Nanobody replacements against a DUF493 domain-containing protein

The nanobody covers a patch of beta strands and an adjoining loop on a DUF493 domain-containing protein from unclassified Candidatus Omnitrophota. The strands offer several hydrophobic side chains, while the loop is polar. All structures and outcomes here are computer predictions, and none has been measured.

Target sequence: MSERLPSVPKLQFPIICHYRIIAVNRNEISVDIESVLKKFEVKTKLQDGNKSNKSNYLSFGVDINVKSKEEMCKVNSDLLNVEGVKMVL

Starting nanobody: DVQLVESGGGLVNPGGSLRLSCAASGRTSGIVVMGWFRQAPGKEREFVVAISAGGQTIDAVSLEGRFTISRDNAKNTVYLQINSLRPEDTAVYYCASIVDDSGWSLEDEEDYKYWGQGTLVTVSS

A model of the two together, with the target as the first chain:
Amino acid sequence: MSERLPSVPKLQFPIICHYRIIAVNRNEISVDIESVLKKFEVKTKLQDGNKSNKSNYLSFGVDINVKSKEEMCKVNSDLLNVEGVKMVL
Amino acid sequence: DVQLVESGGGLVNPGGSLRLSCAASGRTSGIVVMGWFRQAPGKEREFVVAISAGGQTIDAVSLEGRFTISRDNAKNTVYLQINSLRPEDTAVYYCASIVDDSGWSLEDEEDYKYWGQGTLVTVSS
Repeated sequence: MSERLPSVPKLQFPIICHYRIIAVNRNEISVDIESVLKKFEVKTKLQDGNKSNKSNYLSFGVDINVKSKEEMCKVNSDLLNVEGVKMVL
Repeated sequence: DVQLVESGGGLVNPGGSLRLSCAASGRTSGIVVMGWFRQAPGKEREFVVAISAGGQTIDAVSLEGRFTISRDNAKNTVYLQINSLRPEDTAVYYCASIVDDSGWSLEDEEDYKYWGQGTLVTVSS
């Protein structure tokens, strides 16, 4: 996330974060991502984007009700640990 | 507003290497992804490689790993290292940035809001 000066520590948890996940287009990639997501309070279906034009990478979107800064970081790290996930934005 | 300036293009021999630079200025704090595209004569502009603010990268699979992106956060600059140059790599290379994180794919040029003017790489044959 942002590397600006420590600002007001006023993030009020829980908050709904929108995540974008960029991953290699392989069999089972969405299933593997969904398996990680089961640990969190997901607010939307895993949304599949941009598949038909350039199929090397898939873009997924998901909203998660994040309960703390620690959980925010864990979502990012757990998703990046999925084989084939290249970016979590 | 963001301004992107590419440099480093030129004439190279086949098998050679070249490093392109893209310096970003202006309101750079909103940049989420920086990427490189290229357009060969008579062809559509195509995705080459991209890097996130966090340092994660993707590249065009068809380019077989010959193109590597890196960044220098202190200089707001990304670099494109091109190795084992072939005549088919002759193209204008464009730097581009994404500042909108909604519903996008890194391979699609329409997701990139700001674009440089391009730098020409010519590989002699």

Numbering runs sequentially along each chain, with no antibody scheme. At the start, the nanobody's CDR1 touches the target's Leu89, its CDR2 lies against the target's Tyr57, Lys86 and Met87, and its CDR3 reaches the target's Ile22, Asn56, Tyr57 and Met87. Every replacement is made in the nanobody, and each design is built on and compared with the current lead, initially the starting sequence.

1. What comes of changing valine 33 to leucine in CDR1 and serine 52 to phenylalanine in CDR2? The design is predicted to bind far worse. In the lead, Val33 grazes the target's Leu89, and the nanobody's Ser52 rests on the target's Met87. Both new side chains are larger and may crowd these strand residues, but no reliable binding arrangement emerges to show it.

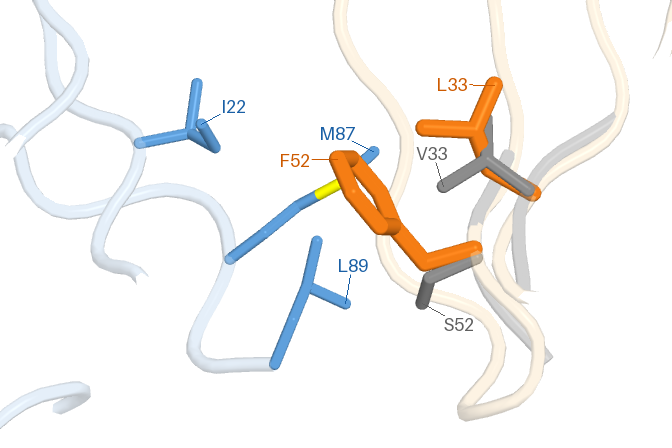
Serine 52 to phenylalanine and valine 33 to leucine, overlaid on the earlier pose near the target's Met87 and Leu89, with old side chains gray, new ones orange and target residues blue. The close-ups each come from a single predicted structure, whose polar contacts are dashed; some don't hold up in repeat predictions, and the text doesn't count them.

2. How about glutamine 56 to tryptophan in CDR2, with aspartate 101 to glutamate in CDR3? Computed binding goes down sharply, and the nanobody finds no convincing placement. Gln56 lies against the target's Lys86 and Met87 in the lead, while Asp101 has no lasting contact. Tryptophan may be too bulky there, though the two replacements cannot be separated.

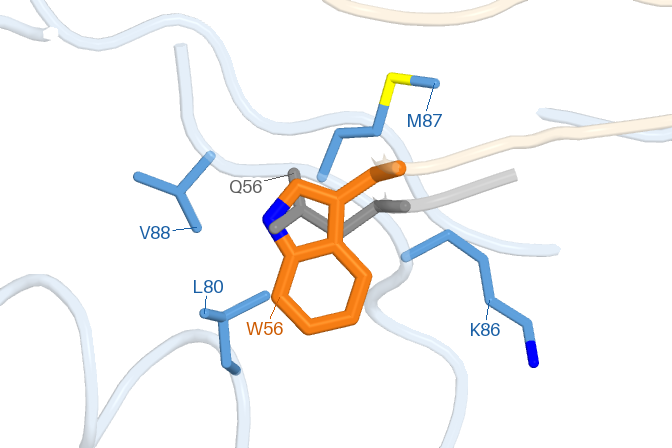
Glutamine 56 to tryptophan beside the target's Leu80, Lys86 and Met87.

3. What follows from tryptophan 104 to isoleucine and leucine 106 to isoleucine, both in CDR3? This design is predicted to bind better and becomes the current lead. Trp104 only brushed the target's Ile22, Asn50 and Ser59, whereas Ile104 makes a backbone hydrogen bond to Ser59. Ile106 keeps leucine's hydrophobic contacts with the target's Ile22 and Met87. The target's Ser52 also gains packing from the nanobody's Ser105 and a hydrogen bond from its Glu107. Together, the replacements may let CDR3 settle closer.

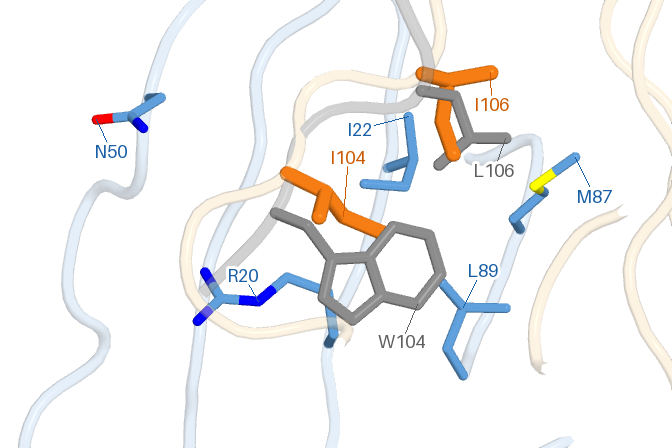
Tryptophan 104 and leucine 106, each changed to isoleucine, near the target's Arg20, Ile22 and Met87.

4. What is the effect of glutamate 107 to phenylalanine and aspartate 108 to histidine in CDR3? Predicted binding stays about the same, so the lead stands. Glu107's hydrogen bonds to the target's Ser52 and Asn56 disappear, and His108 lacks Asp108's bonds to the target's Asn53. The nanobody shifts, with Phe107 lying against the target's Ile22, Ser52, Asn53 and Tyr57. The ring's packing may offset the lost polar contacts.

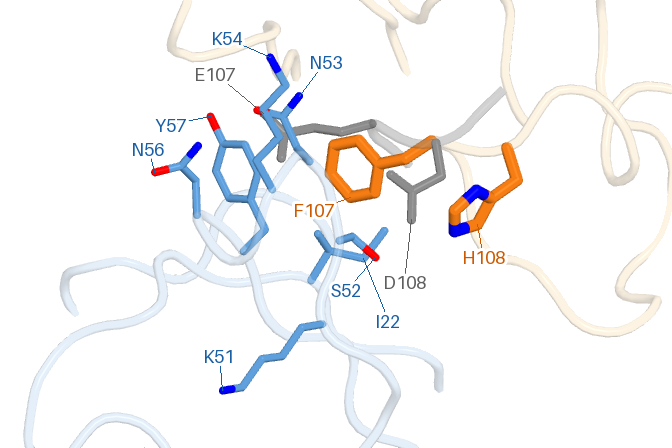
Glutamate 107 to phenylalanine and aspartate 108 to histidine near the target's Ser52, Asn53 and Tyr57.

5. Does it matter if aspartate 59 goes to proline in CDR2 and glutamate 107 to glutamine? Little change in affinity is expected. Pro59 preserves the backbone hydrogen bond to the target's Tyr57, which appears not to need aspartate's side chain. Gln107 still touches Tyr57 but drops the bonds to the target's Ser52 and Asn56. New packing on Tyr57 by the nanobody's framework Val61 may compensate.

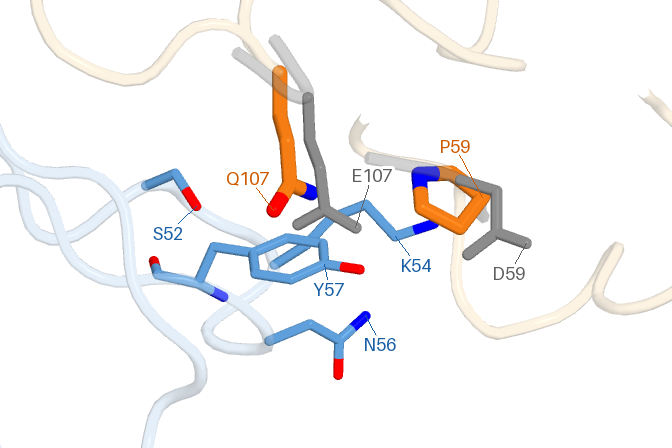
Glutamate 107 to glutamine and aspartate 59 to proline near the target's Ser52, Asn56 and Tyr57.

6. And aspartate 101 to asparagine, with aspartate 108 to leucine? Computed binding holds level. Asn101 retains the backbone hydrogen bond that Asp101 now makes to the target's Arg20, though not its packing. Leu108 gives up aspartate's contacts with the target's Ser52 and Asn53, suggesting that this lead can spare them.

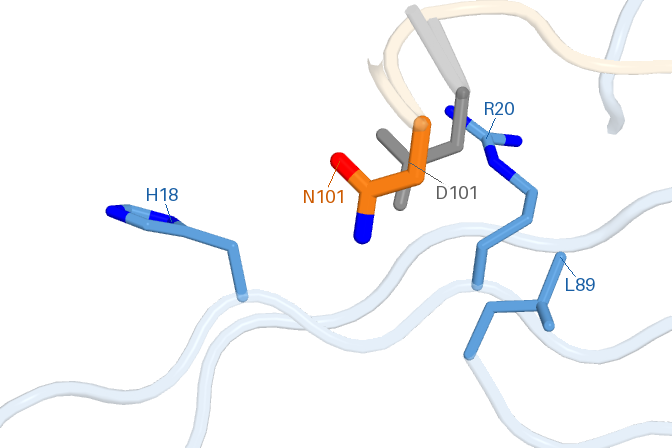
Aspartate 101 to asparagine beside the target's His18, Arg20 and Leu89.

7. How does the nanobody respond to threonine 57 to glutamate in CDR2 and isoleucine 104 to glutamine? It is predicted to bind about as well as the lead. Glu57, like threonine, only skims the target's Lys86 and Met87, forming no salt bridge. Gln104 keeps the hydrogen bond to the target's Ser59, a backbone contact that different side chains can share.

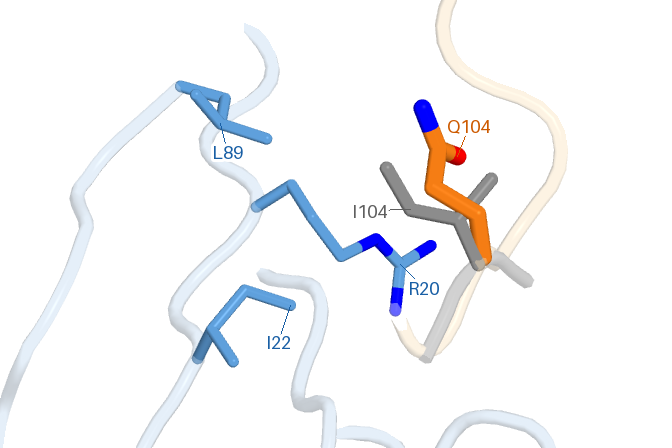
Isoleucine 104 to glutamine near the target's Arg20, Ile22 and Leu89.

8. What happens with isoleucine 58 to valine in CDR2 and aspartate 101 to threonine? The pair is expected to enhance affinity, and this design takes over as the current lead. The shorter Val58 lets go of the target's Ile22 but stays against Tyr57, Lys86 and Met87. Thr101 keeps its backbone bond and packing with the target's Arg20 and also reaches Leu89. Threonine's methyl group plausibly suits that leucine better than a carboxylate does, although either replacement could account for the gain.

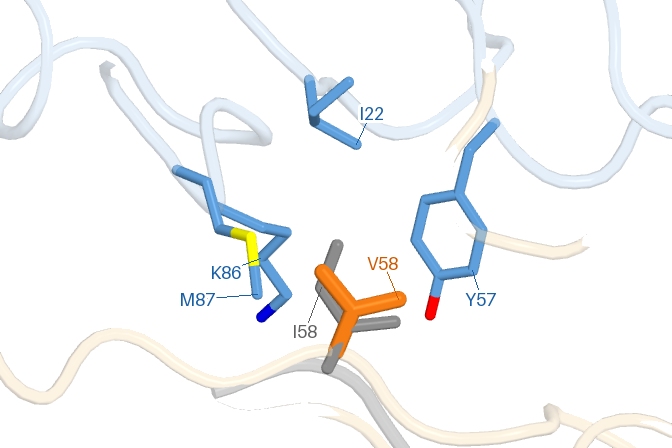
Isoleucine 58 to valine among the target's Ile22, Tyr57, Lys86 and Met87.

9. What about glutamine 56 to lysine, with serine 102 to glutamate in CDR3? Predicted affinity is essentially unchanged. Lys56 lies on the target's Leu80 and Met87 as glutamine does in this lead, probably because both offer a slender carbon stem. Glu102, like serine, stays at the fringe of the target's Arg20, and now grazes His18 too.

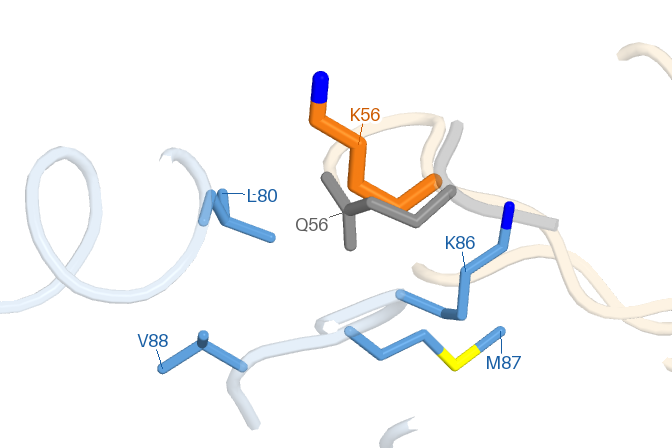
Glutamine 56 to lysine beside the target's Leu80, Lys86 and Met87.

10. Where do serine 52 to aspartate and serine 102 to glutamate leave the design? Computed binding is about even with the lead. The nanobody's Asp52 keeps serine's contact with the target's Met87 and adds Leu89, but its Gln56 slips off Met87, so the changes may cancel. Glu102 again makes only glancing contact with the target's Arg20, despite their opposite charges.

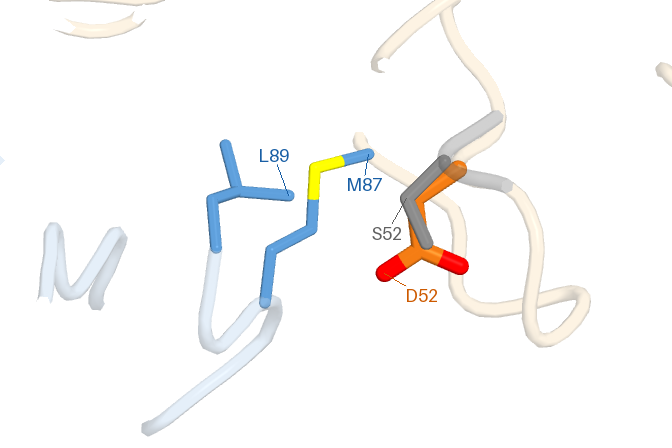
Serine 52 to aspartate against the target's Met87 and Leu89.

11. What results from isoleucine 104 to glutamine together with glutamate 107 to methionine? The design is predicted to bind much more weakly. Gln104 keeps the backbone bond to the target's Ser59 but loses the packing on Arg20 that Ile104 has in this lead. Met107 touches the target's Tyr57 without glutamate's bonds to Ser52 and Asn56, and the nanobody's Thr101 leaves the target's Leu89. The previous lead tolerated Gln104 and, separately, the loss of Glu107, so the combination or the new background may be responsible.

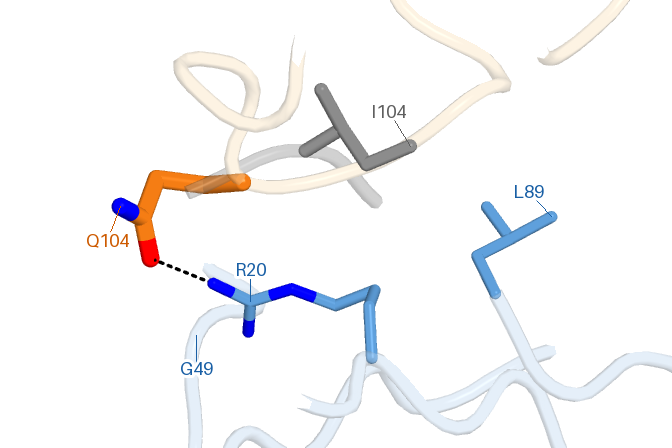
Isoleucine 104 to glutamine near the target's Arg20, Gly49 and Leu89.

12. How do threonine 57 to aspartate and glutamate 107 to tyrosine fare? They are expected to reduce affinity greatly. Position 57 remains marginal to the target's Lys86 and Met87. Tyr107 rests on the target's Ser55 and Tyr57, without the hydrogen bonds to Ser52 and Asn56. The nanobody's Val61 and Thr101 also lose their packing on the target's Asn56 and Arg20, respectively, suggesting a wider loosening.

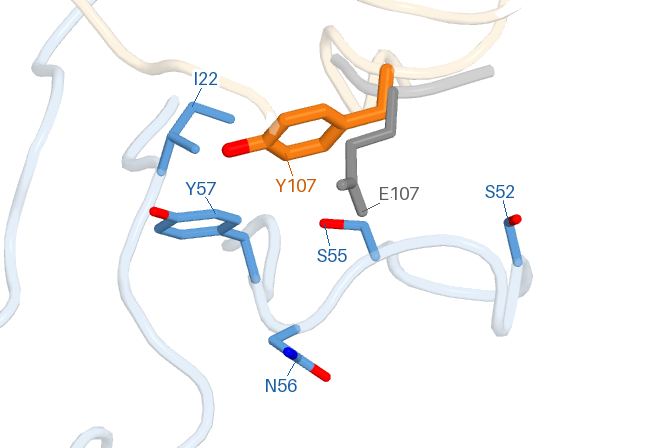
Glutamate 107 to tyrosine near the target's Ser52, Ser55, Asn56 and Tyr57.

13. What if valine 33 goes to tryptophan and aspartate 108 to glutamine? Computed binding falls steeply, with no dependable pose to inspect. In the lead, Val33 sits against the target's Leu89, and Asp108 touches the target's Ser52 and bonds to the backbone of Asn53. Since an earlier lead tolerated losing Asp108, the large ring at 33 is the likelier cause.

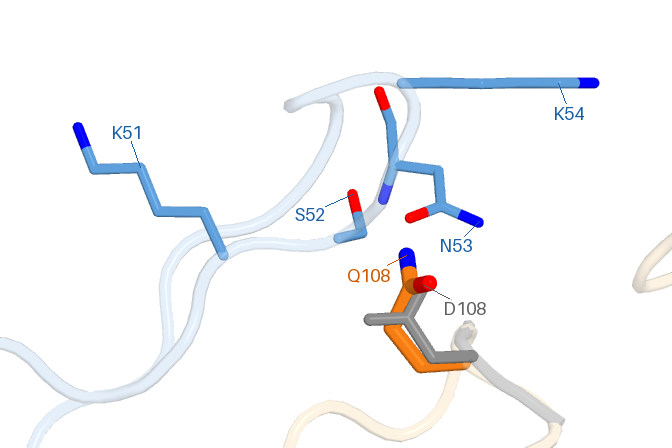
Aspartate 108 to glutamine, overlaid on the earlier pose near the target's Ser52 and Asn53.

14. What does threonine 57 to methionine do alongside glutamate 107 to tyrosine? This pair is predicted to bind far worse. Met57 hardly meets the target's Lys86 and Met87, just like threonine. Tyr107 again trades hydrogen bonds to the target's Ser52 and Asn56 for contact with Ser55, and the nanobody shifts. A similar loss with different residues at 57 points toward the tyrosine, although contacts alone do not explain why the earlier lead accepted phenylalanine.

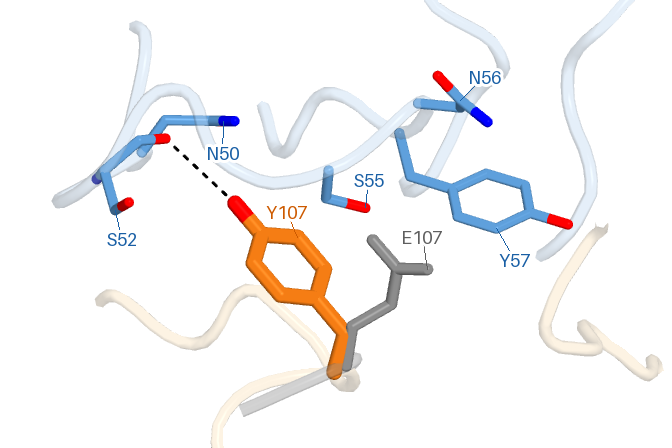
Glutamate 107 to tyrosine near the target's Asn50, Ser52, Ser55 and Tyr57.

15. What is the outcome of alanine 50 to arginine in CDR2 and isoleucine 104 to leucine? Predicted affinity drops a long way, and no credible complex forms. In the lead, Ala50 just reaches the target's Met87, while Ile104 engages the target's Arg20 and Ser59. A long, charged arginine may fit poorly beside the methionine, but leucine's different branching could also contribute.

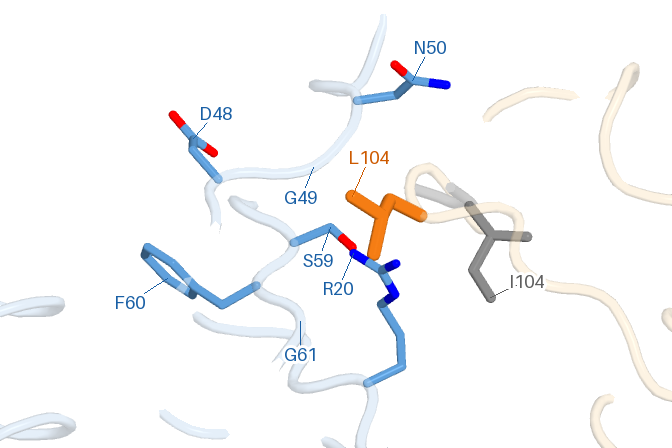
Isoleucine 104 to leucine, overlaid on the earlier pose near the target's Arg20, Asn50 and Ser59.

16. How do serine 102 to aspartate and serine 105 to glycine, both in CDR3, compare with the lead? Computed binding scarcely moves. Asp102 stays peripheral to the target's Arg20, and Gly105 loses serine's contacts with the target's Lys51 and Ser52. The nanobody's Thr101 also packs less, but its Ile104 gains the target's Ile22 and its Ile106 gains Tyr57, which may balance the losses.

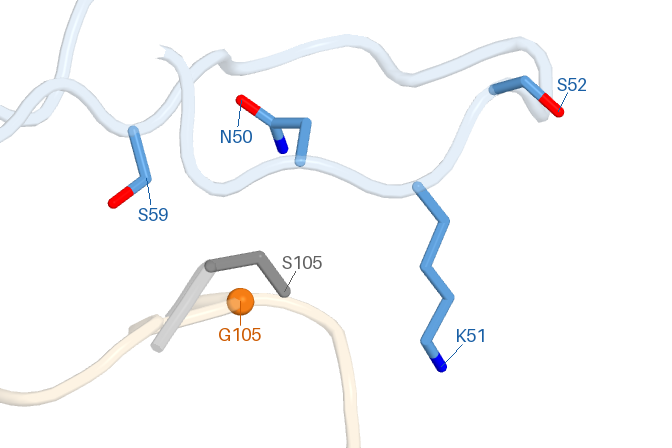
Serine 105 to glycine beside the target's Lys51 and Ser52.

17. What comes of valine 33 to methionine, with glycine 103 to asparagine in CDR3? The design is expected to bind much more weakly. Met33 contacts the target's Met87 instead of Leu89, and the nanobody's Ile106 loses Met87, perhaps displaced. Asn103 lacks glycine's backbone hydrogen bond to the target's Asn50, possibly because that bond needs glycine's flexibility. Either change could be at fault.

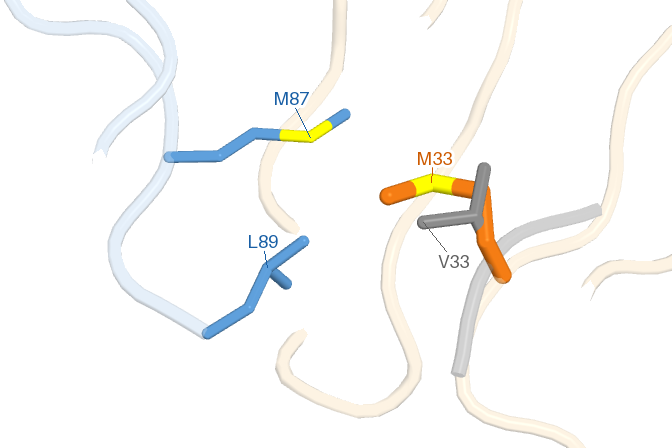
Valine 33 to methionine beside the target's Met87 and Leu89.

18. And valine 33 to leucine, with aspartate 108 to glutamate? The design is predicted to bind worse, though the fall is less steep than in the other designs altering Val33. Leu33 moves from the target's Leu89 to Met87, as methionine did. The longer Glu108 misses the backbone of the target's Asn53 and only brushes Ser52, while the nanobody's Glu107 loses its bond to the target's Asn56. Extra length may spoil the fit at either site.

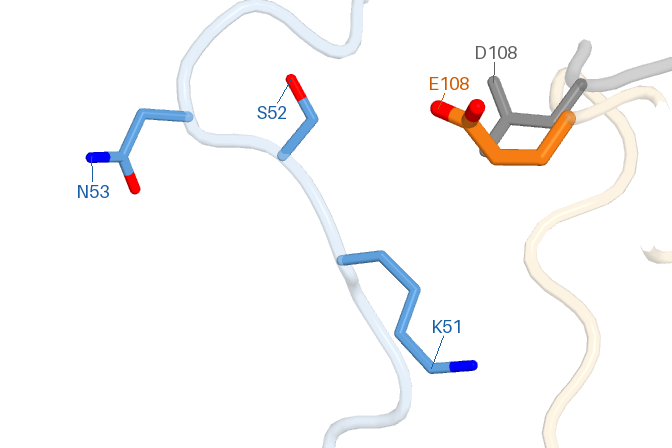
Aspartate 108 to glutamate near the target's Lys51, Ser52 and Asn53.

The best overall is design 8, carrying isoleucine 58 to valine, aspartate 101 to threonine, tryptophan 104 to isoleucine and leucine 106 to isoleucine. It is predicted to bind far better than the start, with moderate confidence in its modelled interface.

Final nanobody: DVQLVESGGGLVNPGGSLRLSCAASGRTSGIVVMGWFRQAPGKEREFVVAISAGGQTVDAVSLEGRFTISRDNAKNTVYLQINSLRPEDTAVYYCASIVDTSGISIEDEEDYKYWGQGTLVTVSS

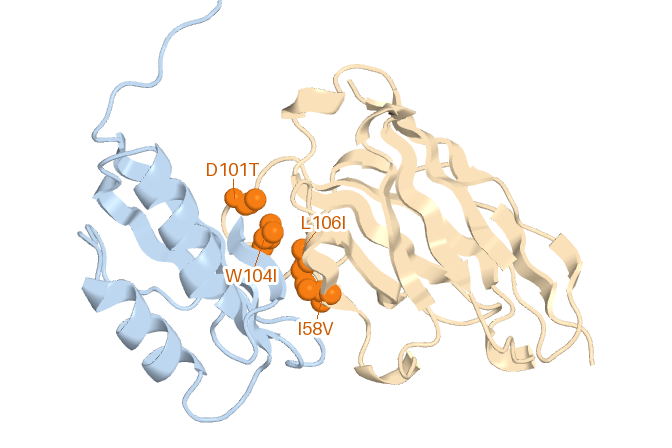
The whole final complex, with the target pale blue, the nanobody pale orange and side chains that differ from the start as orange spheres.

What does this target want from a binder? On its strands, the predictions favor compact, branched side chains: the nanobody's Val32, Val33 and Thr101 against Leu89, Val58 against Tyr57, Lys86 and Met87, Ile104 against Arg20, and Ile106 against Ile22 and Met87. Backbone hydrogen bonds link nanobody positions 59, 101, 103 and 104 to the target's Tyr57, Arg20, Asn50 and Ser59, respectively.

At the target's polar loop, the best design uses acidic residues: Glu107 bonds to Ser52 and Asn56, Asp108 bonds to Asn53, and framework Glu46 forms a salt bridge with Lys54. The predictions favor keeping Glu107 in this design, although an earlier lead could spare it. Nanobody positions 57 and 102 are peripheral and show no predicted benefit from added negative charge.

The predictions argue against anything larger than valine at nanobody position 33, tyrosine at 107 and, more tentatively, bulky residues at 50 and 52, tryptophan at 56 or the loss of Gly103. Because every replacement came with a partner, these preferences remain inferences.